# Design review of a nanobody against a DUF7417 domain-containing protein

The starting design was a 118-residue nanobody that sat with all three CDR loops against a largely helical surface of the target, a DUF7417 domain-containing protein.

Target sequence: MTDSIEADEAPPKRHMTTLEACLICEGEKEADEATVLEAWAYLIRTGVVWSLQGFYGRTAADLIEGGTISRDGKVLV

Starting design: QVQLVESGGGLVQPGGSLRLSCVDSRSGGFILSMNWYRQAPGKERELVAALYFSGRANYADSVKGRFTISRDNAKNTVYLQMRDLKPEDTAVYYCNLRRAPPNSEGPWGQGTQVTVSS

Structure prediction before any mutation:
């Protein structure tokens, strides 16, 4: 008998890497609005956004201050 | 090639009203946030109002309740409605739009002068 399983966990979304997120956030890789927001959310969630060039930190701060993305990297809109 | 154009400033008496406009002639991308700043002679540029992608707005304490930031989604236009203007609101007003992607702070526009004087 197996231990309990997280049976209601949502299907895995497409995996995003730090490199892919940065390419999207810099405009080097085209993406729709939802994917652009998820790229920013990823960088915020991982904390990487604060270690990158200054525009990353400034943009992340605006997204959090404005309630678009939570401090733990969830898209709220 | 002008990226941001501010307009709507002028000379008004204390207690008067003005509506500033900011038009971004660039196409494409998403506007993540829209900001109005002002700079009075001899002072540093300060944030006056911000309108975020979520629809949330924040204001400097000195203008809260008197200024309203808004946008027209059908046009690339952001507004600053100023009411109950005071002499201390006298400044050049600048807008700044953050876009995704690429995110750019871009060069400042020329601004629009607001003068509040009896």

Numbering is sequential along each chain and follows no antibody scheme. In CDR1, Phe30 lay against target Glu33, and Leu32 against target Leu63. In CDR2, Tyr52 covered target Asp62 and Gly66, Phe53 met target Glu33 and Val77, and Ser54, Arg56 and Asn58 made hydrogen bonds around target Glu65 and Gly66. In CDR3, Arg98 formed a salt bridge with target Asp62, while Pro101 rested on target Gly27 and Val36. Every structure and every effect on binding came from computational prediction, and none was measured.

1. The interface after P101Q was predicted to be far less stable. The binder's proline had fitted against target Gly27 and Val36, whereas the glutamine mutant could not be placed reliably. A longer polar side chain may have suited this loop poorly, but no dependable contacts were available to show why.

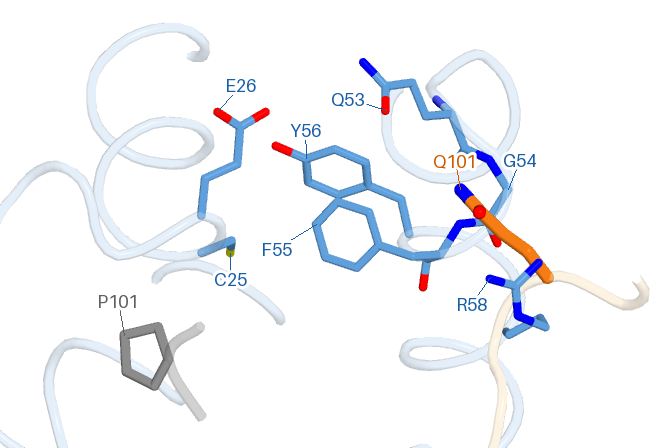
P101Q laid onto the earlier pose, with the old side chain gray, the new one orange and target residues, including Cys25, Glu26 and Phe55, blue. Dashes in these pictures mark polar contacts in a single prediction; a bond that most other predictions lack is treated as absent in the text.

2. In summary, P102R was a predicted setback. Pro102 in CDR3 had only grazed target Glu26. Arginine formed a salt bridge with it, leaned on target Phe55 and made a main-chain hydrogen bond with target Cys25. These apparently useful contacts did not explain the result.

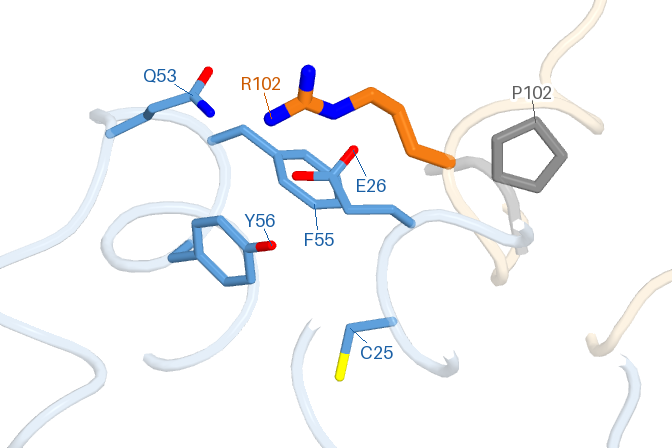
P102R beside target Cys25, Glu26 and Phe55.

3. It seemed that S54A left predicted affinity lower. Ser54 in CDR2 had hydrogen-bonded to the backbone of target Gly66, while alanine merely brushed that residue and its surroundings. Removal of the hydroxyl was the likely cost.

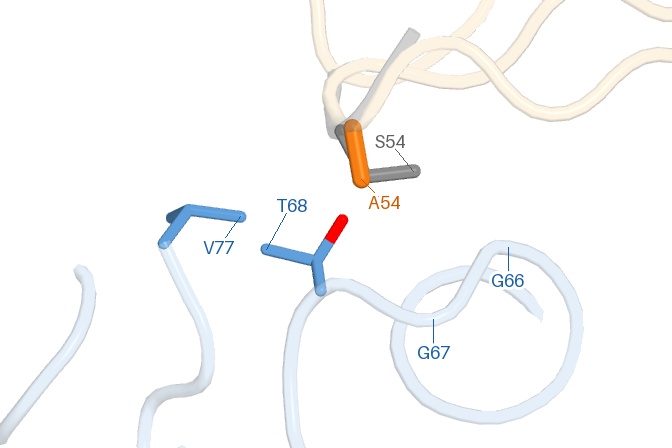
S54A among target Gly66, Gly67, Thr68 and Val77.

4. With F30K, L32D and N58T on the binder, computed affinity fell far below that of the starting design. The original residues had contacted target Glu33, Leu63 and Glu65, respectively, and the mutant had no trustworthy pose. A carboxylate beside hydrophobic target Leu63 was a plausible liability, although no edit was tested alone.

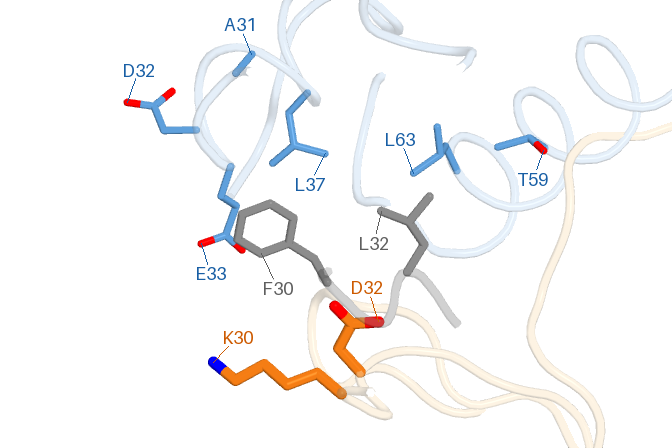
L32D and F30K laid onto the earlier pose, near target Glu33, Leu37 and Leu63.

5. Provided F30L, P101T and N103S were present together, the binder's hold was expected to tighten. Leu30 kept the contact with target Glu33 and added target Leu37, a natural hydrophobic partner. Thr101 lay against target Glu26 instead of Gly27 and Val36, and binder Pro102 settled there too. Position 103 had no consistent contact before or after. Credit could not be divided, and all three edits were carried forward.

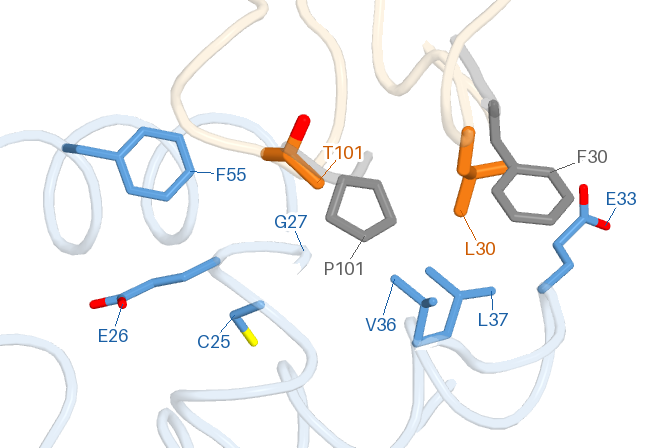
F30L and P101T with target Glu26, Gly27, Glu33, Val36 and Leu37.

6. For S54V, modelled binding was much lower than for the best design so far. Valine touched target Gly67, Thr68 and Val77 but gave up the hydrogen bond to Gly66, and binder Arg56 stopped resting on that glycine. Extra nonpolar contact apparently could not replace the hydroxyl.

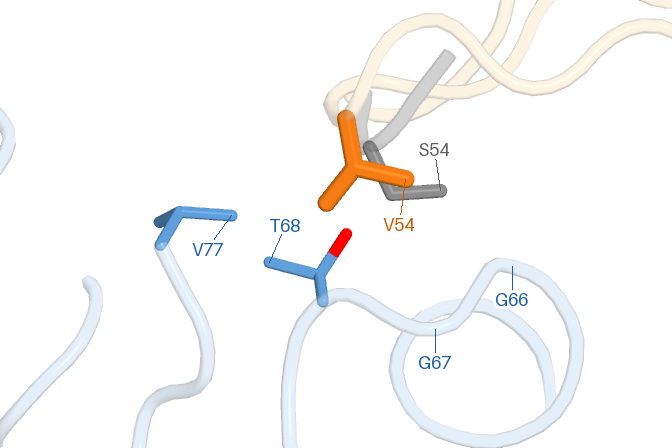
S54V beside target Gly66, Gly67, Thr68 and Val77.

7. After E105Y, the computed interface was less stable. Glu105 in CDR3 had paired with target Arg58, whereas tyrosine found no lasting partner. Binder Ser33 lost a hydrogen bond to target Asp62, and binder Arg98 its packing there. New contacts with target Thr59, Gly67 and Trp40 seemingly did not compensate.

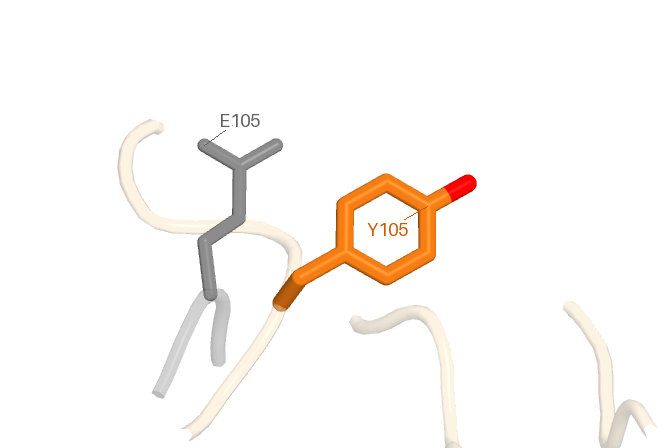
E105Y with the old binder laid onto the new pose and no target residue near enough to draw.

8. S54L amounted to a large predicted setback. The binder lost the hydroxyl that had bonded to target Gly66, and no reliable pose emerged. Leucine was perhaps also too bulky for this spot, where the target helix gave way to a loop.

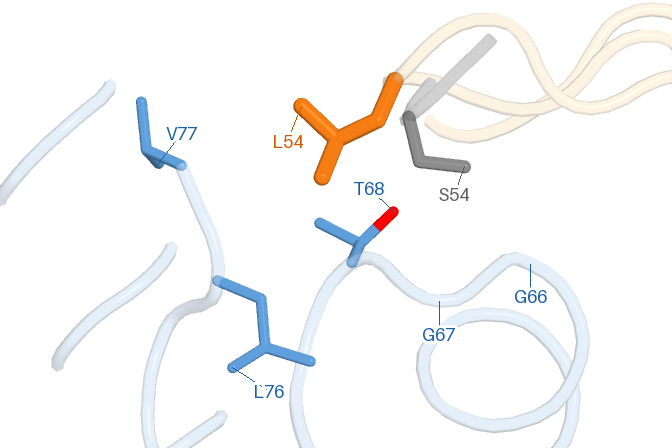
S54L near target Gly66, Thr68, Leu76 and Val77.

9. S33Y appeared to leave modelled affinity far lower. Ser33 in CDR1 had hydrogen-bonded to target Asp62, which tyrosine scarcely touched. Binder Leu32 gained target Thr59, but binder Tyr52 and Arg56 lost packing along the same helix. The large ring probably carried its hydroxyl out of position and disturbed its neighbours.

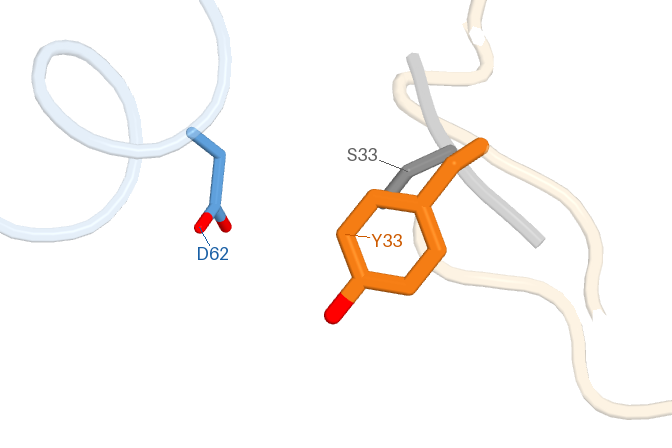
S33Y beside target Asp62.

10. With Y52L on the binder, predicted affinity decreased sharply. The CDR2 tyrosine had spanned target Asp62, Glu65 and Gly66, while leucine only skimmed Gly66. The hydrogen bond from binder Ser33 and the packing of binder Arg56 also disappeared. A flat ring likely suited the shallow helix surface at this glycine better than a branched chain.

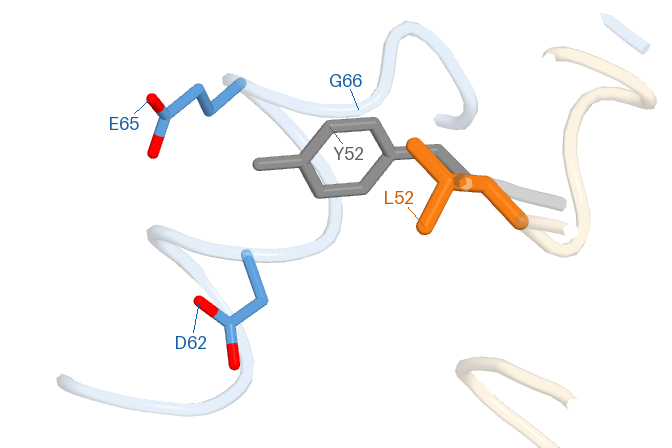
Y52L with target Asp62, Glu65 and Gly66.

11. Once S54R was present, the binder's hold was expected to loosen greatly. Serine's bond to target Gly66 gave way to a pose too uncertain to interpret. Arginine can also donate hydrogen bonds, so the result suggested that size mattered here as well as polarity.

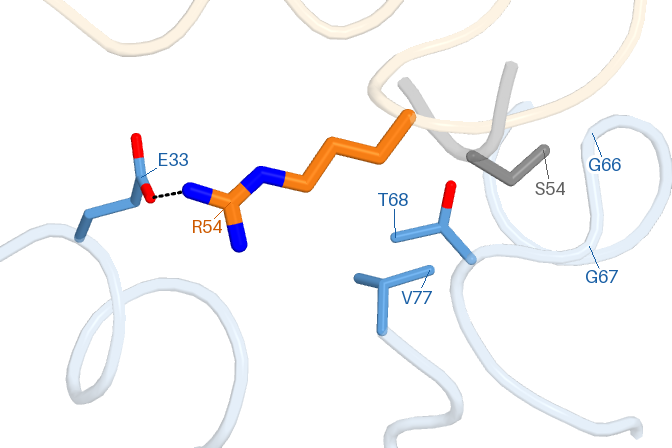
S54R near target Glu33, Gly66, Thr68 and Val77.

12. For P102R, now made alongside Leu30, Thr101 and Ser103, predicted binding was higher. Arginine kept proline's packing on target Glu26 and Phe55, adding a salt bridge to Glu26, a hydrogen bond to Gln53 and a main-chain bond to Cys25. Binder Thr101 gained target Cys25 and Gly27, and binder Ser103 paired backbones with target Glu26, although binder Tyr52 left target Glu65. The contrast with mutant 2 suggested that the intervening edits let the loop accommodate arginine. P102R was carried forward.

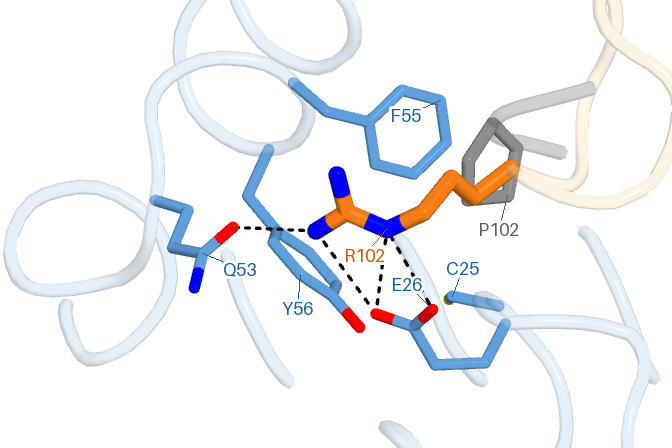
P102R with target Cys25, Glu26, Gln53 and Phe55.

13. The modelled interface after R98D was far less stable. Arg98 in CDR3 had lain against target Arg58, Thr59 and Asp62, forming a salt bridge with the last, and the mutant could not be positioned with confidence. Although aspartate removed a like-charge pairing with target Arg58, it probably created another with Asp62 and sacrificed reach.

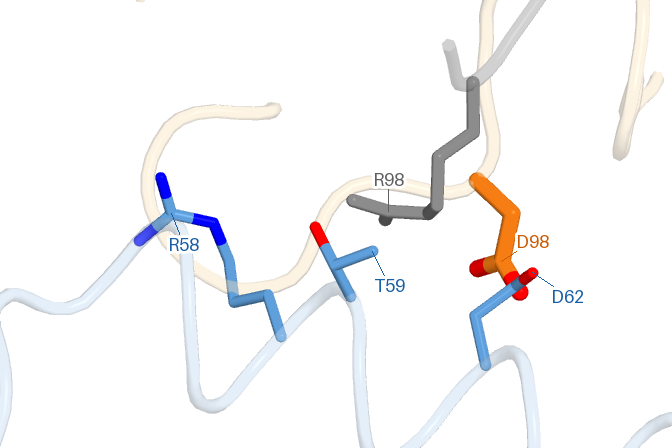
R98D laid onto the earlier pose, near target Arg58, Thr59 and Asp62.

14. The computed verdict on S54Y was a large setback. Serine had made hydrogen bonds with target Gly66 and Thr68. Tyrosine instead leaned on target Val77, while binder Phe53 lost both Thr68 and Val77, suggesting that the new ring crowded out its neighbour.

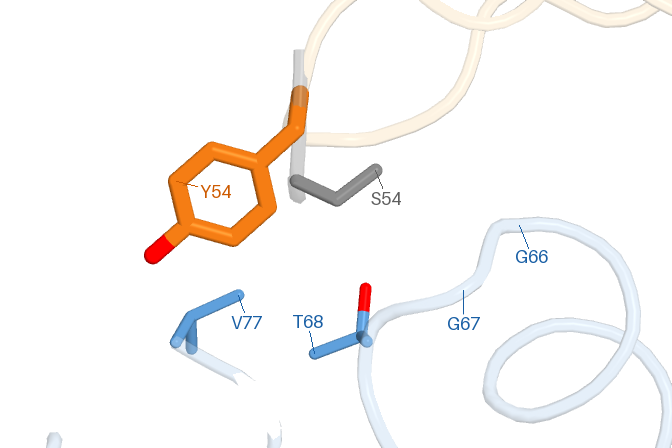
S54Y among target Gly66, Gly67, Thr68 and Val77.

15. It appeared that S103Y left predicted affinity lower. Binder Ser103 had hydrogen-bonded to the backbone of target Glu26, but tyrosine made no persistent contact. Binder Thr101 and Arg102 lost contacts with target Cys25, as did binder Glu105 with target Phe55. A small residue probably helped this stretch of CDR3 lie close to the target.

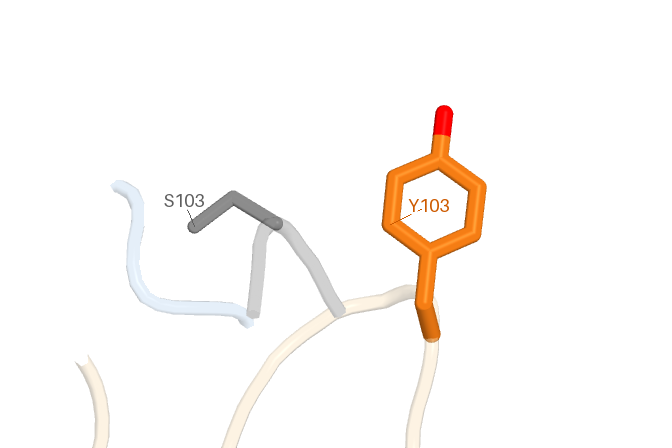
S103Y with the old binder laid onto the new pose and no target residue within drawing range.

16. With T101R on the binder, computed affinity roughly matched that of the best design so far. Arginine kept threonine's contact with target Gly27, exchanging the one at Cys25 for hydrogen bonds to the backbones of target Lys29 and Ala31. The trade apparently balanced out, and Thr101 stayed.

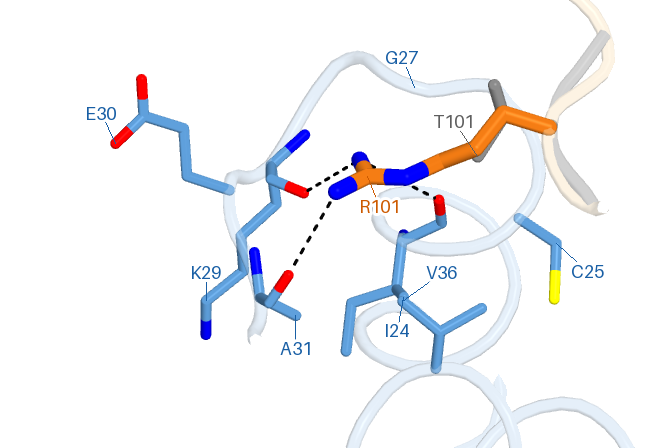
T101R near target Cys25, Gly27, Lys29 and Ala31.

17. Given S33R, R102Y and S103L together, the binder's hold was predicted to loosen markedly. Arg33 replaced a hydrogen bond to target Asp62 with a salt bridge, but binder Tyr52 and Arg98 lost their packing there. Tyr102 only brushed target Phe55 and Leu103 had no stable partner, so their bonds to target Cys25, Glu26 and Gln53 were gone. These losses plausibly outweighed the new charge pair, though no single edit could be blamed.

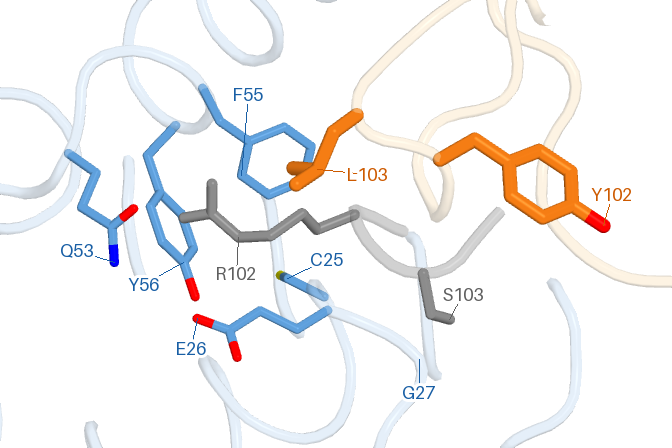
R102Y and S103L with target Cys25, Glu26, Gln53 and Phe55.

18. For F53L, modelled binding was higher. Leucine in CDR2 retained phenylalanine's contacts with target Leu37 and Thr68 but dropped Val77, and binder Leu30 lost target Val36. The smaller side chain may have fitted more easily, but the contacts alone did not explain the gain. F53L was carried forward.

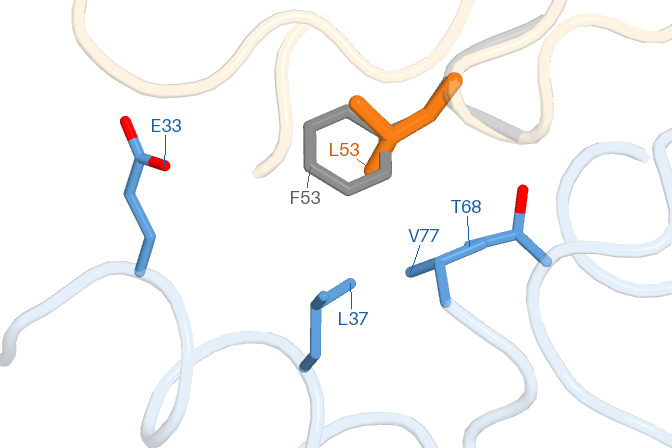
F53L beside target Glu33, Leu37, Thr68 and Val77.

19. After L30Y, R56K and E105W, the predicted interface was much less stable. Tyr30 kept target Glu33 but lost Leu37. Lys56 retained the backbone bond to target Glu65 and added a salt bridge, while losing Gly66. Trp105 lay on target Phe55 as glutamate had, and binder Leu53 left target Thr68. Lost packing was a possible cause, but the edits' effects could not be separated.

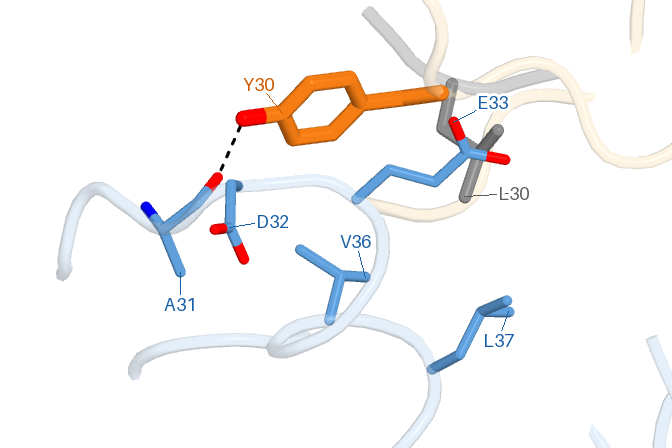
L30Y near target Glu33, Val36 and Leu37.

The best design overall was mutant 18, carrying F30L, F53L, P101T, P102R and N103S. It was predicted to bind far better than the starting design, and its interface was modelled with confidence.

Final design: QVQLVESGGGLVQPGGSLRLSCVDSRSGGLILSMNWYRQAPGKERELVAALYLSGRANYADSVKGRFTISRDNAKNTVYLQMRDLKPEDTAVYYCNLRRATRSSEGPWGQGTQVTVSS

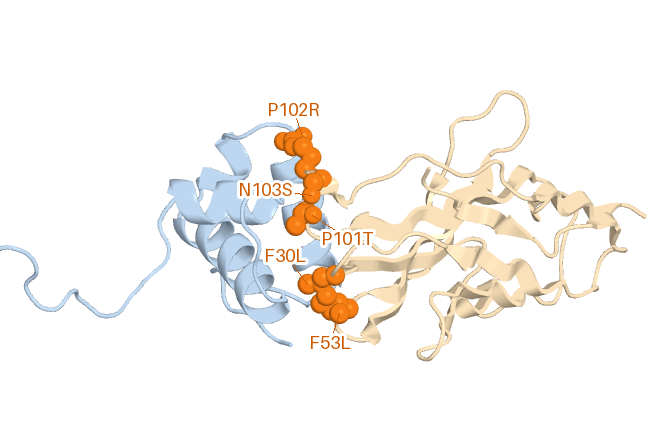
The final complex, with the target pale blue, the binder pale orange and side chains that differ from the start as orange spheres.

The predictions favored a binder that engaged two regions of this target. Along the helix from target Thr59 to Gly66, they favored small hydrogen-bonding serines at binder positions 33 and 54, a tyrosine ring at 52, and a long positive side chain at 98 facing target Asp62. Binder Leu32, Arg56 and Asn58 also contacted this helix, though they were changed only in combinations. Nearby, leucine was preferred to phenylalanine at binder position 53, sharing target Leu37 with binder Leu30.

At target Cys25 to Gly27, the predictions favored a closely fitted CDR3, with Arg102 pairing with target Glu26 and a small Ser103 bonding to its backbone. Arg102 helped only once F30L, P101T and N103S were in place, after which position 101 accepted threonine or arginine. The changes to avoid, by these predictions, were replacing binder Ser54, especially with anything larger, placing bulky rings at 33, 103 or 105, removing the ring at 52, and reversing the charge at 98.